# Side-chain replacements in a minibinder for a cyclic nucleotide-binding domain-containing protein

The target is a cyclic nucleotide-binding domain-containing protein from Planctomycetales.

Target sequence: MDTAEAWRSLFENWPETIARDGSVVTATGDQIPFCGFLISGGLLLVERSRPDPSGNRKVMLTYDAISAVNLTSNAEMSKFQCMGFQPPL

Starting binder: SRAKAEEKVEDKEGYLNFKINNLRRKVRREREAGSGASAAALDMRERMIDRLDAKNKRKIARLRARIAQ

The predicted pose of the binder on its target:
């Protein structure tokens, strides 16, 4: 599974117990703070928690543009198994 | 402790549910695209996913029952 598909699976199956609150780090290193998102096929529509310098509040991304996702949650690491993560063997 | 054992079961349940939801969503995507696998093949995959989900639920129920003892 390529990395774009991994990101797509994560956003498409985002668990109800994990707040949709964090930031997307793009391949160019830009950080996009989000408070929500919508999905449509290979596109992710991000609602910015703060507007960009031009005042834009929405960003459409392809999953291959995502380098990292920061989460604001303070939950213990084990609580992210519902996002498809598991302890090492 | 009982509390720690319960947390581990909840975490495992979350992992298993993520995997099931992802499989179901992939079937849905393929069905909506109208290409690739036939409707009969996609129906078979959904039945297999349902059986796996039921197996997962039974495993979680057994783990919870052991903690309650």
């Amino acid at each position: 599974m390529d990395t774009a598909e991994a990101w797509r699976s994560l956003f498409e199956n985002w668990p109800e117990t994990i707040a949709r609150d964090g930031s997307v780090v793009t391949a160019t290193g830009d950080q996009i703070p989000f408070c929500g998102f919508l999905i449509s096929g290979g596109l992710l529509l991000v609602e910015r928690s703060r507007p960009d310098p031009s005042g834009n509040r929405k960003v459409m991304l392809t999953y291959d543009a995502i380098s990292a996702v920061n989460l604001t949650s303070n939950a213990e690491m084990s609580k992210f198994q519902c996002m498809g993560f598991q302890p090492p063997l | 402790s009982r509390a720690k054992a319960e947390e581990k079961v909840e975490d495992k349940e979350g992992y298993l549910n993520f995997k099931i939801n992802n499989l179901r969503r992939k079937v849905r995507r393929e069905r909506e695209a109208g290409s690739g696998a036939s409707a009969a093949a996609l129906d078979m995959r959904e039945r297999m996913i349902d059986r796996l989900d039921a197996k997962n639920k039974r495993k979680i129920a057994r783990l919870r029952a052991r903690i309650a003892q």

Every structure and effect here is computed rather than measured, resting on a model's assessment of the predicted interface.

## 1. R25->Q

In the binder's first helix, R25 lies against target E12 and forms a salt bridge with it. What does neutral glutamine do here?

The variant comes out behind in the prediction, so the starting design remains the incumbent. Its placement is uncertain, but glutamine may give up the charge pair without supplying a useful substitute.

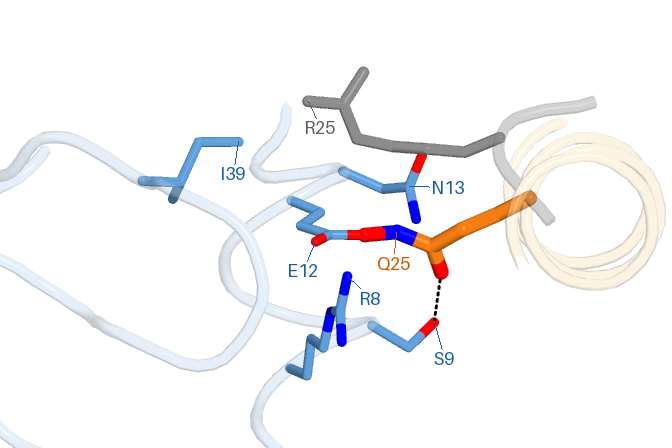
R25->Q, with the old side chain gray, the new one orange, and target R8, S9, E12 and N13 blue. Only one of the repeated predictions is pictured each time, with dashes for its possible hydrogen bonds; a bond that most other predictions lack is treated as absent in the text.

## 2. N22->L

Binder N22 hydrogen-bonds to target S9 and N13. How does hydrophobic leucine compare?

It is predicted to bind far more weakly. No reliable arrangement emerges; leucine cannot make those hydrogen bonds, and its shape may fit too poorly to compensate.

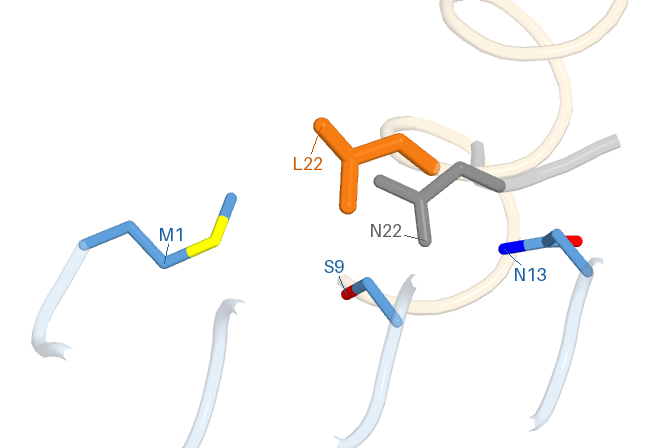
N22->L beside target M1, S9 and N13.

## 3. F18->I

Binder F18 nestles among target L10, N13 and the loop residues C82, M83 and G84. Can isoleucine fill that role?

The replacement is predicted to be very damaging. The model cannot place this variant with confidence, but a smaller, branched side chain probably fails to span the patch the ring covers.

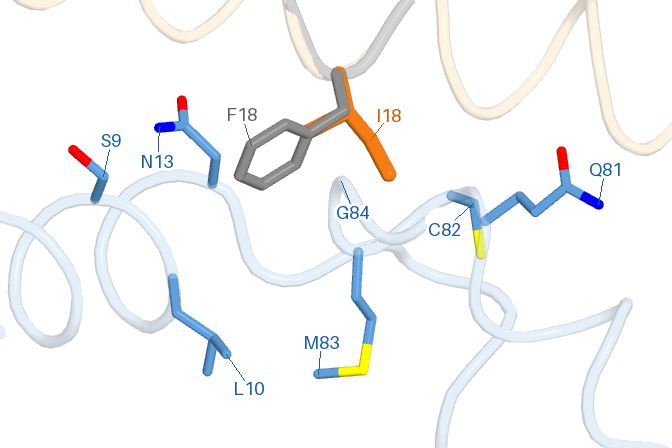
F18->I overlaid on the earlier pose, with target L10, N13, C82, M83 and G84.

## 4. E7->Y

Binder E7 only grazes target K79. What happens with tyrosine there?

This variant badly underperforms in silico, and its contacts are unresolved. Even a glancing glutamate may offer useful attraction to the lysine, or the ring may be hard to accommodate.

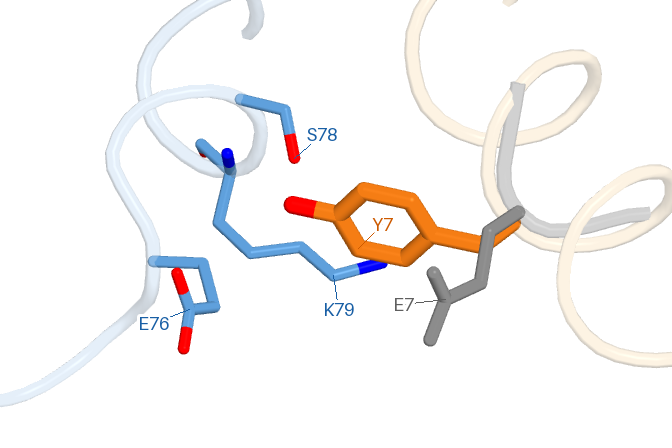
E7->Y overlaid on the earlier pose, with target E76, S78 and K79.

## 5. R29->A

Binder R29 forms salt bridges with target E5 and E12 while resting against the like-charged R8. What follows from trimming it to alanine?

Trimming is predicted to diminish binding sharply. There is no dependable model of the complex, but losing the salt bridges probably outweighs any relief from repulsion.

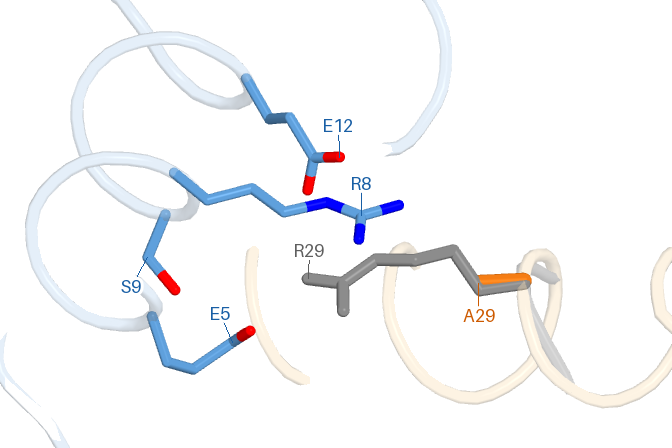
R29->A overlaid on the earlier pose, with target E5, R8, S9 and E12.

## 6. D11->M

Binder D11 hydrogen-bonds to target S78, touches S78 and Q81, and pairs its charge with K79. How does methionine fare?

It comes out behind in the prediction. Where it would sit is unclear, though a largely nonpolar chain seems a poor substitute for those polar interactions.

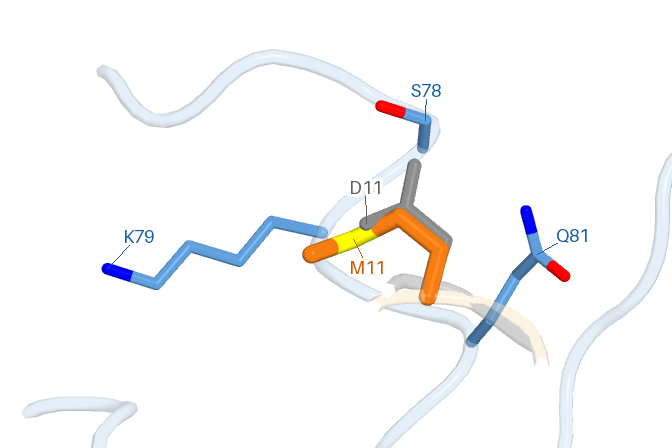
D11->M beside target S78, K79 and Q81.

## 7. R29->M

Binder R29 runs alongside target R8 and reaches the acidic E5 and E12. Does methionine, long but uncharged, serve as well?

Much weaker binding is predicted, with no settled geometry. Length alone apparently cannot replace arginine's charged tip.

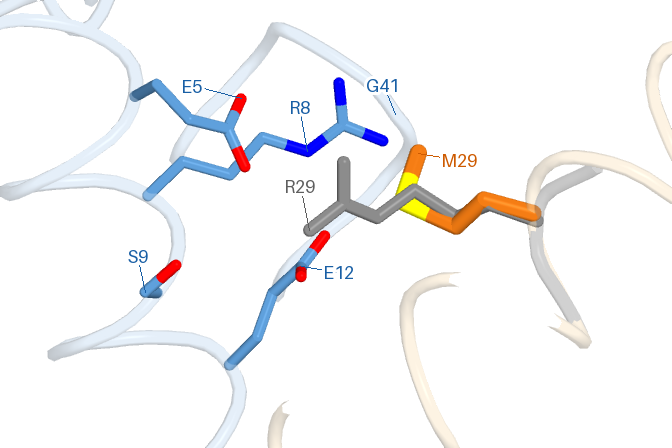
R29->M overlaid on the earlier pose, with target E5, R8 and E12.

## 8. D11->E

Binder D11 engages target S78, K79 and Q81. What if the charge stays and the chain grows by one carbon?

Glutamate underperforms in silico. Its contacts cannot be assigned reliably, but the result suggests that the exact position of the carboxylate matters.

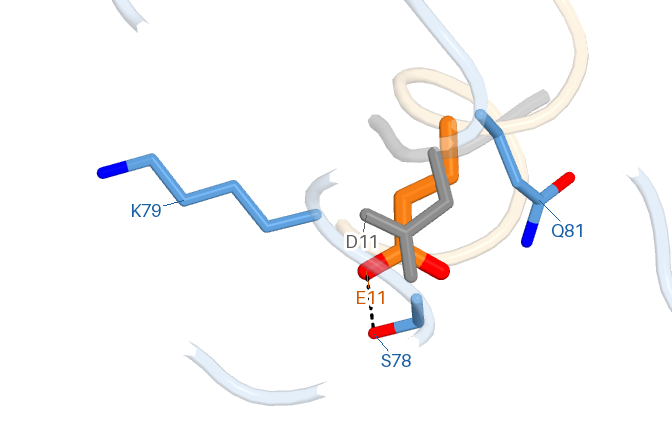
D11->E beside target S78, K79 and Q81.

## 9. F18->E

The ring of binder F18 contacts target L10, N13 and C82 through G84. How does this patch receive glutamate?

The variant falls far behind in the prediction. Although its binding mode is uncertain, putting a charge against a partly hydrophobic surface is probably costly, as is losing the ring.

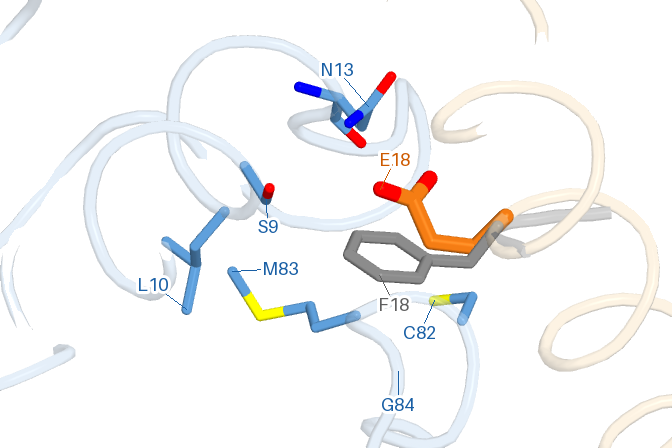
F18->E overlaid on the earlier pose, with target L10, N13, C82, M83 and G84.

## 10. R29->Y

Binder R29 pairs with target E5 and E12, next to R8. Can tyrosine's ring and hydroxyl take over?

Tyrosine is predicted to be highly damaging and yields no trustworthy placement. As with alanine and methionine, the missing positive charge is the likely cause.

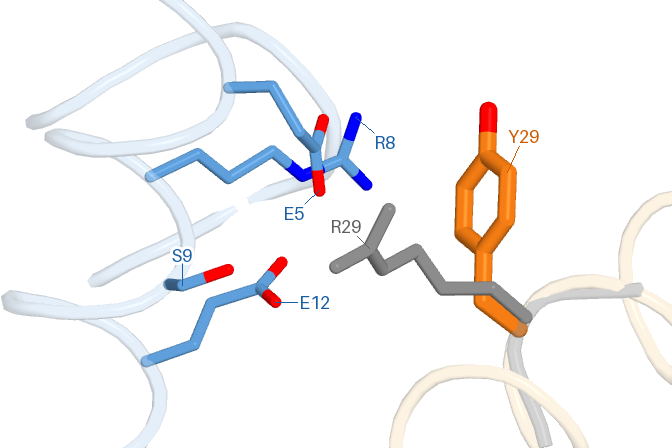
R29->Y overlaid on the earlier pose, with target E5, R8, S9 and E12.

## 11. D11->Y

Binder D11 makes polar links to target S78 and K79 and leans on Q81. What does an aromatic side chain do here?

It is predicted to diminish binding greatly. The new contacts are unknown, but tyrosine removes the charge and adds bulk that may crowd this target helix.

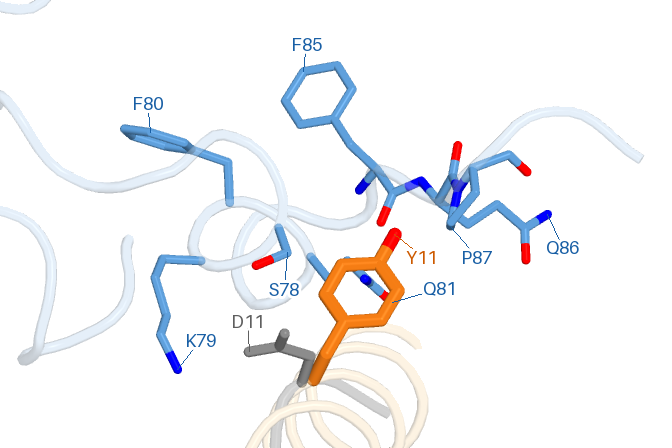
D11->Y overlaid on the earlier pose, with target S78, K79, Q81 and F85.

## 12. G14->F

Binder G14 just brushes target Q81 and C82. What comes of adding phenylalanine's ring?

The variant strongly underperforms in silico, without a well-defined complex. Glycine may be allowing a close approach that a large side chain obstructs.

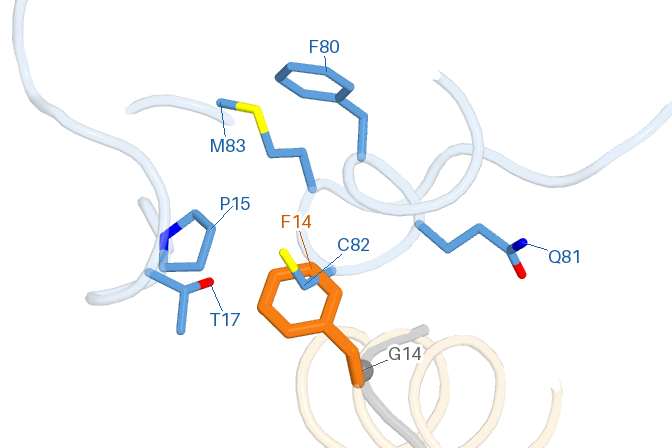
G14->F overlaid on the earlier pose, with target P15, T17, Q81 and C82.

## 13. R25->N

Binder R25 sits against target E12 in a salt bridge. How does short, neutral asparagine compare?

It comes out ahead in the prediction, and this variant becomes the incumbent. Binder N25 hydrogen-bonds to target N13, which loses its bond to binder N22, while binder Y15 gains contact with target F85. Since glutamine fares worse with the same amide group, the shorter reach may be what suits this site.

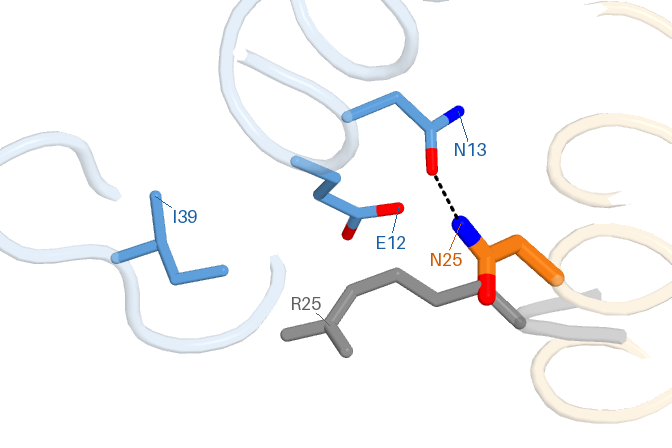
R25->N beside target E12, N13 and I39.

## 14. Y15->W

In the incumbent, binder Y15 lies across target Q81, G84, F85 and Q86, with a hydrogen bond to Q86 and a backbone-to-backbone one to Q81. What does tryptophan change?

This variant is predicted to bind much more weakly. Its position is in doubt; the larger ring may fit the loop poorly, and it lacks tyrosine's hydroxyl.

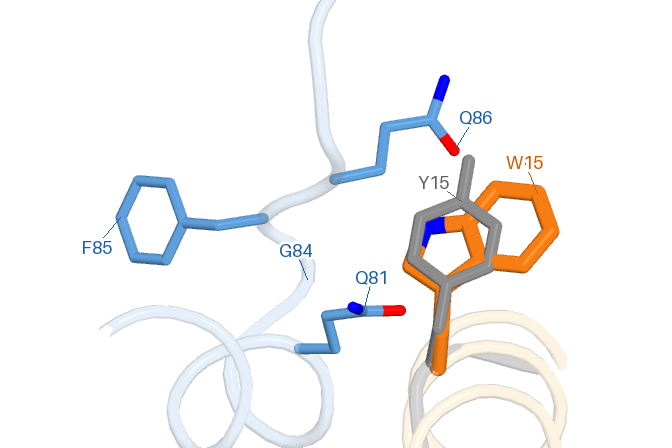
Y15->W beside target Q81, G84, F85 and Q86.

## 15. N22->V

Binder N22 now hydrogen-bonds only to target S9. What happens with valine in its place?

Valine is predicted to boost binding greatly and joins N25 in the new incumbent. Binder V22 fits against target S9 and N13, and binder N25 shifts its hydrogen bond from target N13 to E12. Compact valine probably fits where the longer leucine does not, although leucine is tested only with R25 present in the binder, so the comparison is imperfect.

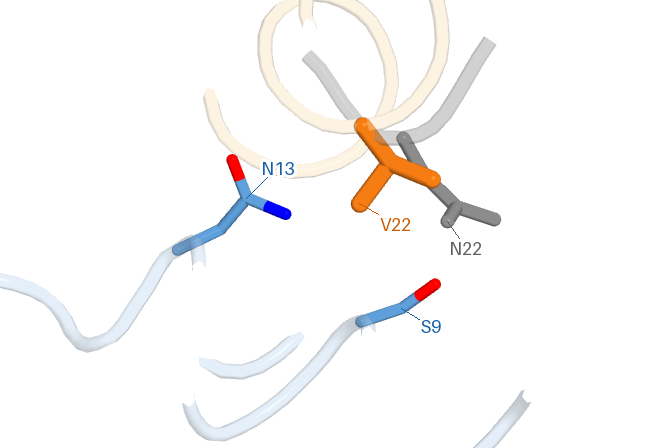
N22->V beside target S9 and N13.

## 16. M44->K

M44, in the binder's second helix, has no consistent contact with the target. Does lysine there matter?

The replacement is predicted to be tolerated, with essentially no change, and the incumbent keeps methionine. Lysine makes no lasting contact either, which probably explains the indifference.

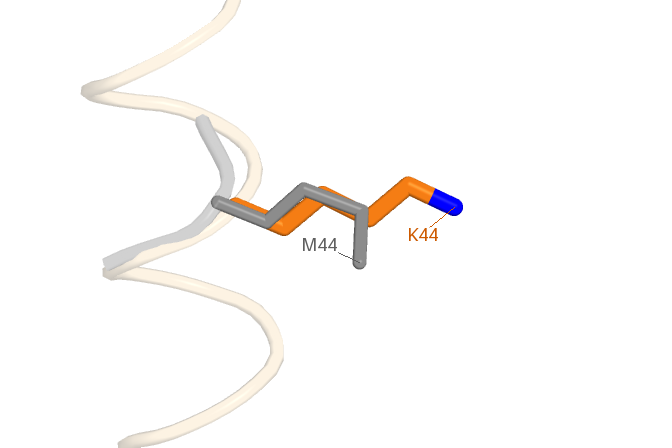
M44->K, with no target residue near enough to draw.

## 17. D11->H

Binder D11 still touches and hydrogen-bonds to target S78 and forms a salt bridge with K79. Can histidine do that job?

It underperforms the incumbent in silico. Histidine keeps the hydrogen bond and rests against target S78, K79 and Q81, but the salt bridge is gone. Broader contact apparently does not repay the lost charge pair.

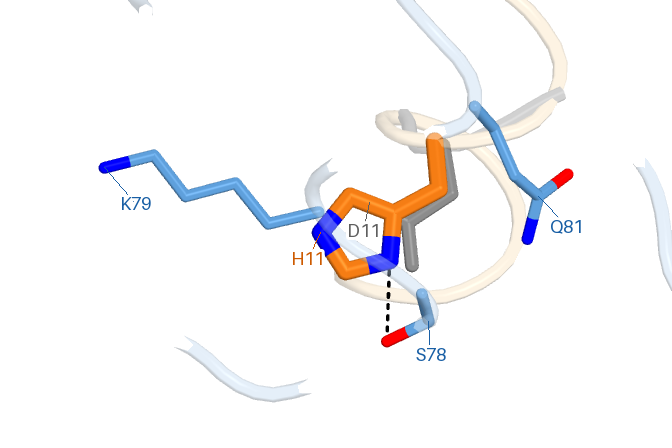
D11->H beside target S78, K79 and Q81.

## 18. N25->H

Binder N25 hydrogen-bonds to target E12. How does histidine fare in its place?

The variant lands far behind in the prediction and is not kept. Histidine touches target E12 without the hydrogen bond, and binder D11 gains contact with target Q81. The ring may be unable to aim a donor at the carboxylate as the small amide does.

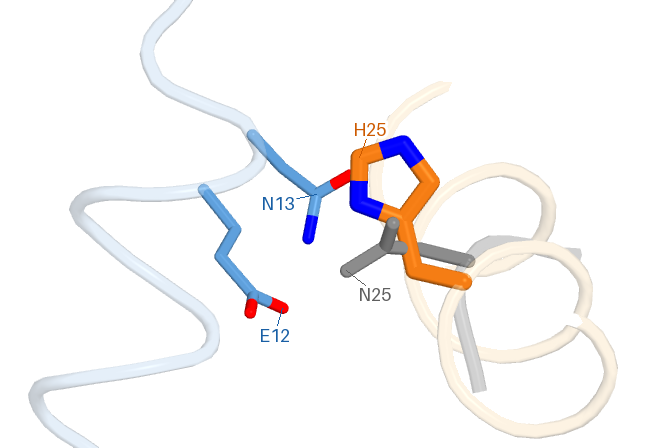
N25->H beside target E12 and N13.

## What this target wants from a binder

The best design overall carries N22->V/R25->N. It is predicted to bind far more tightly than the start, and its interface is modelled with confidence.

Final binder: SRAKAEEKVEDKEGYLNFKINVLRNKVRREREAGSGASAAALDMRERMIDRLDAKNKRKIARLRARIAQ

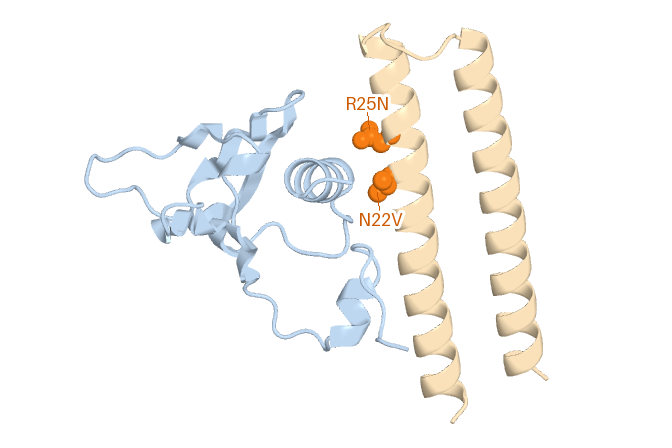
The final complex, with the target pale blue, the binder pale orange, and the side chains from N22->V/R25->N as orange spheres.

The binder's first helix carries the interface. At one end, the predictions favor acidic residues: binder E7 and D11 both form salt bridges with target K79, and D11 also hydrogen-bonds to target S78. At the other end they favor a positive charge, with binder R29 pairing with target E5 and E12 despite the nearby R8.

In between, they favor glycine at binder position 14, tyrosine at 15 against target Q81 and the G84 to Q86 loop, and phenylalanine at 18 against target L10, N13 and C82 to G84. Short side chains do best facing target S9, E12 and N13: valine at binder position 22 for close packing, and asparagine at 25 for a hydrogen bond.

On the binder, the predictions disfavor removing the charges at 7, 11 or 29, lengthening the acid at 11, putting bulky rings at 14 or a larger one at 15, and giving up the ring at 18. They also count against leucine at 22 and glutamine or histidine at 25, which suggests that reach and shape matter here even among chemically similar side chains.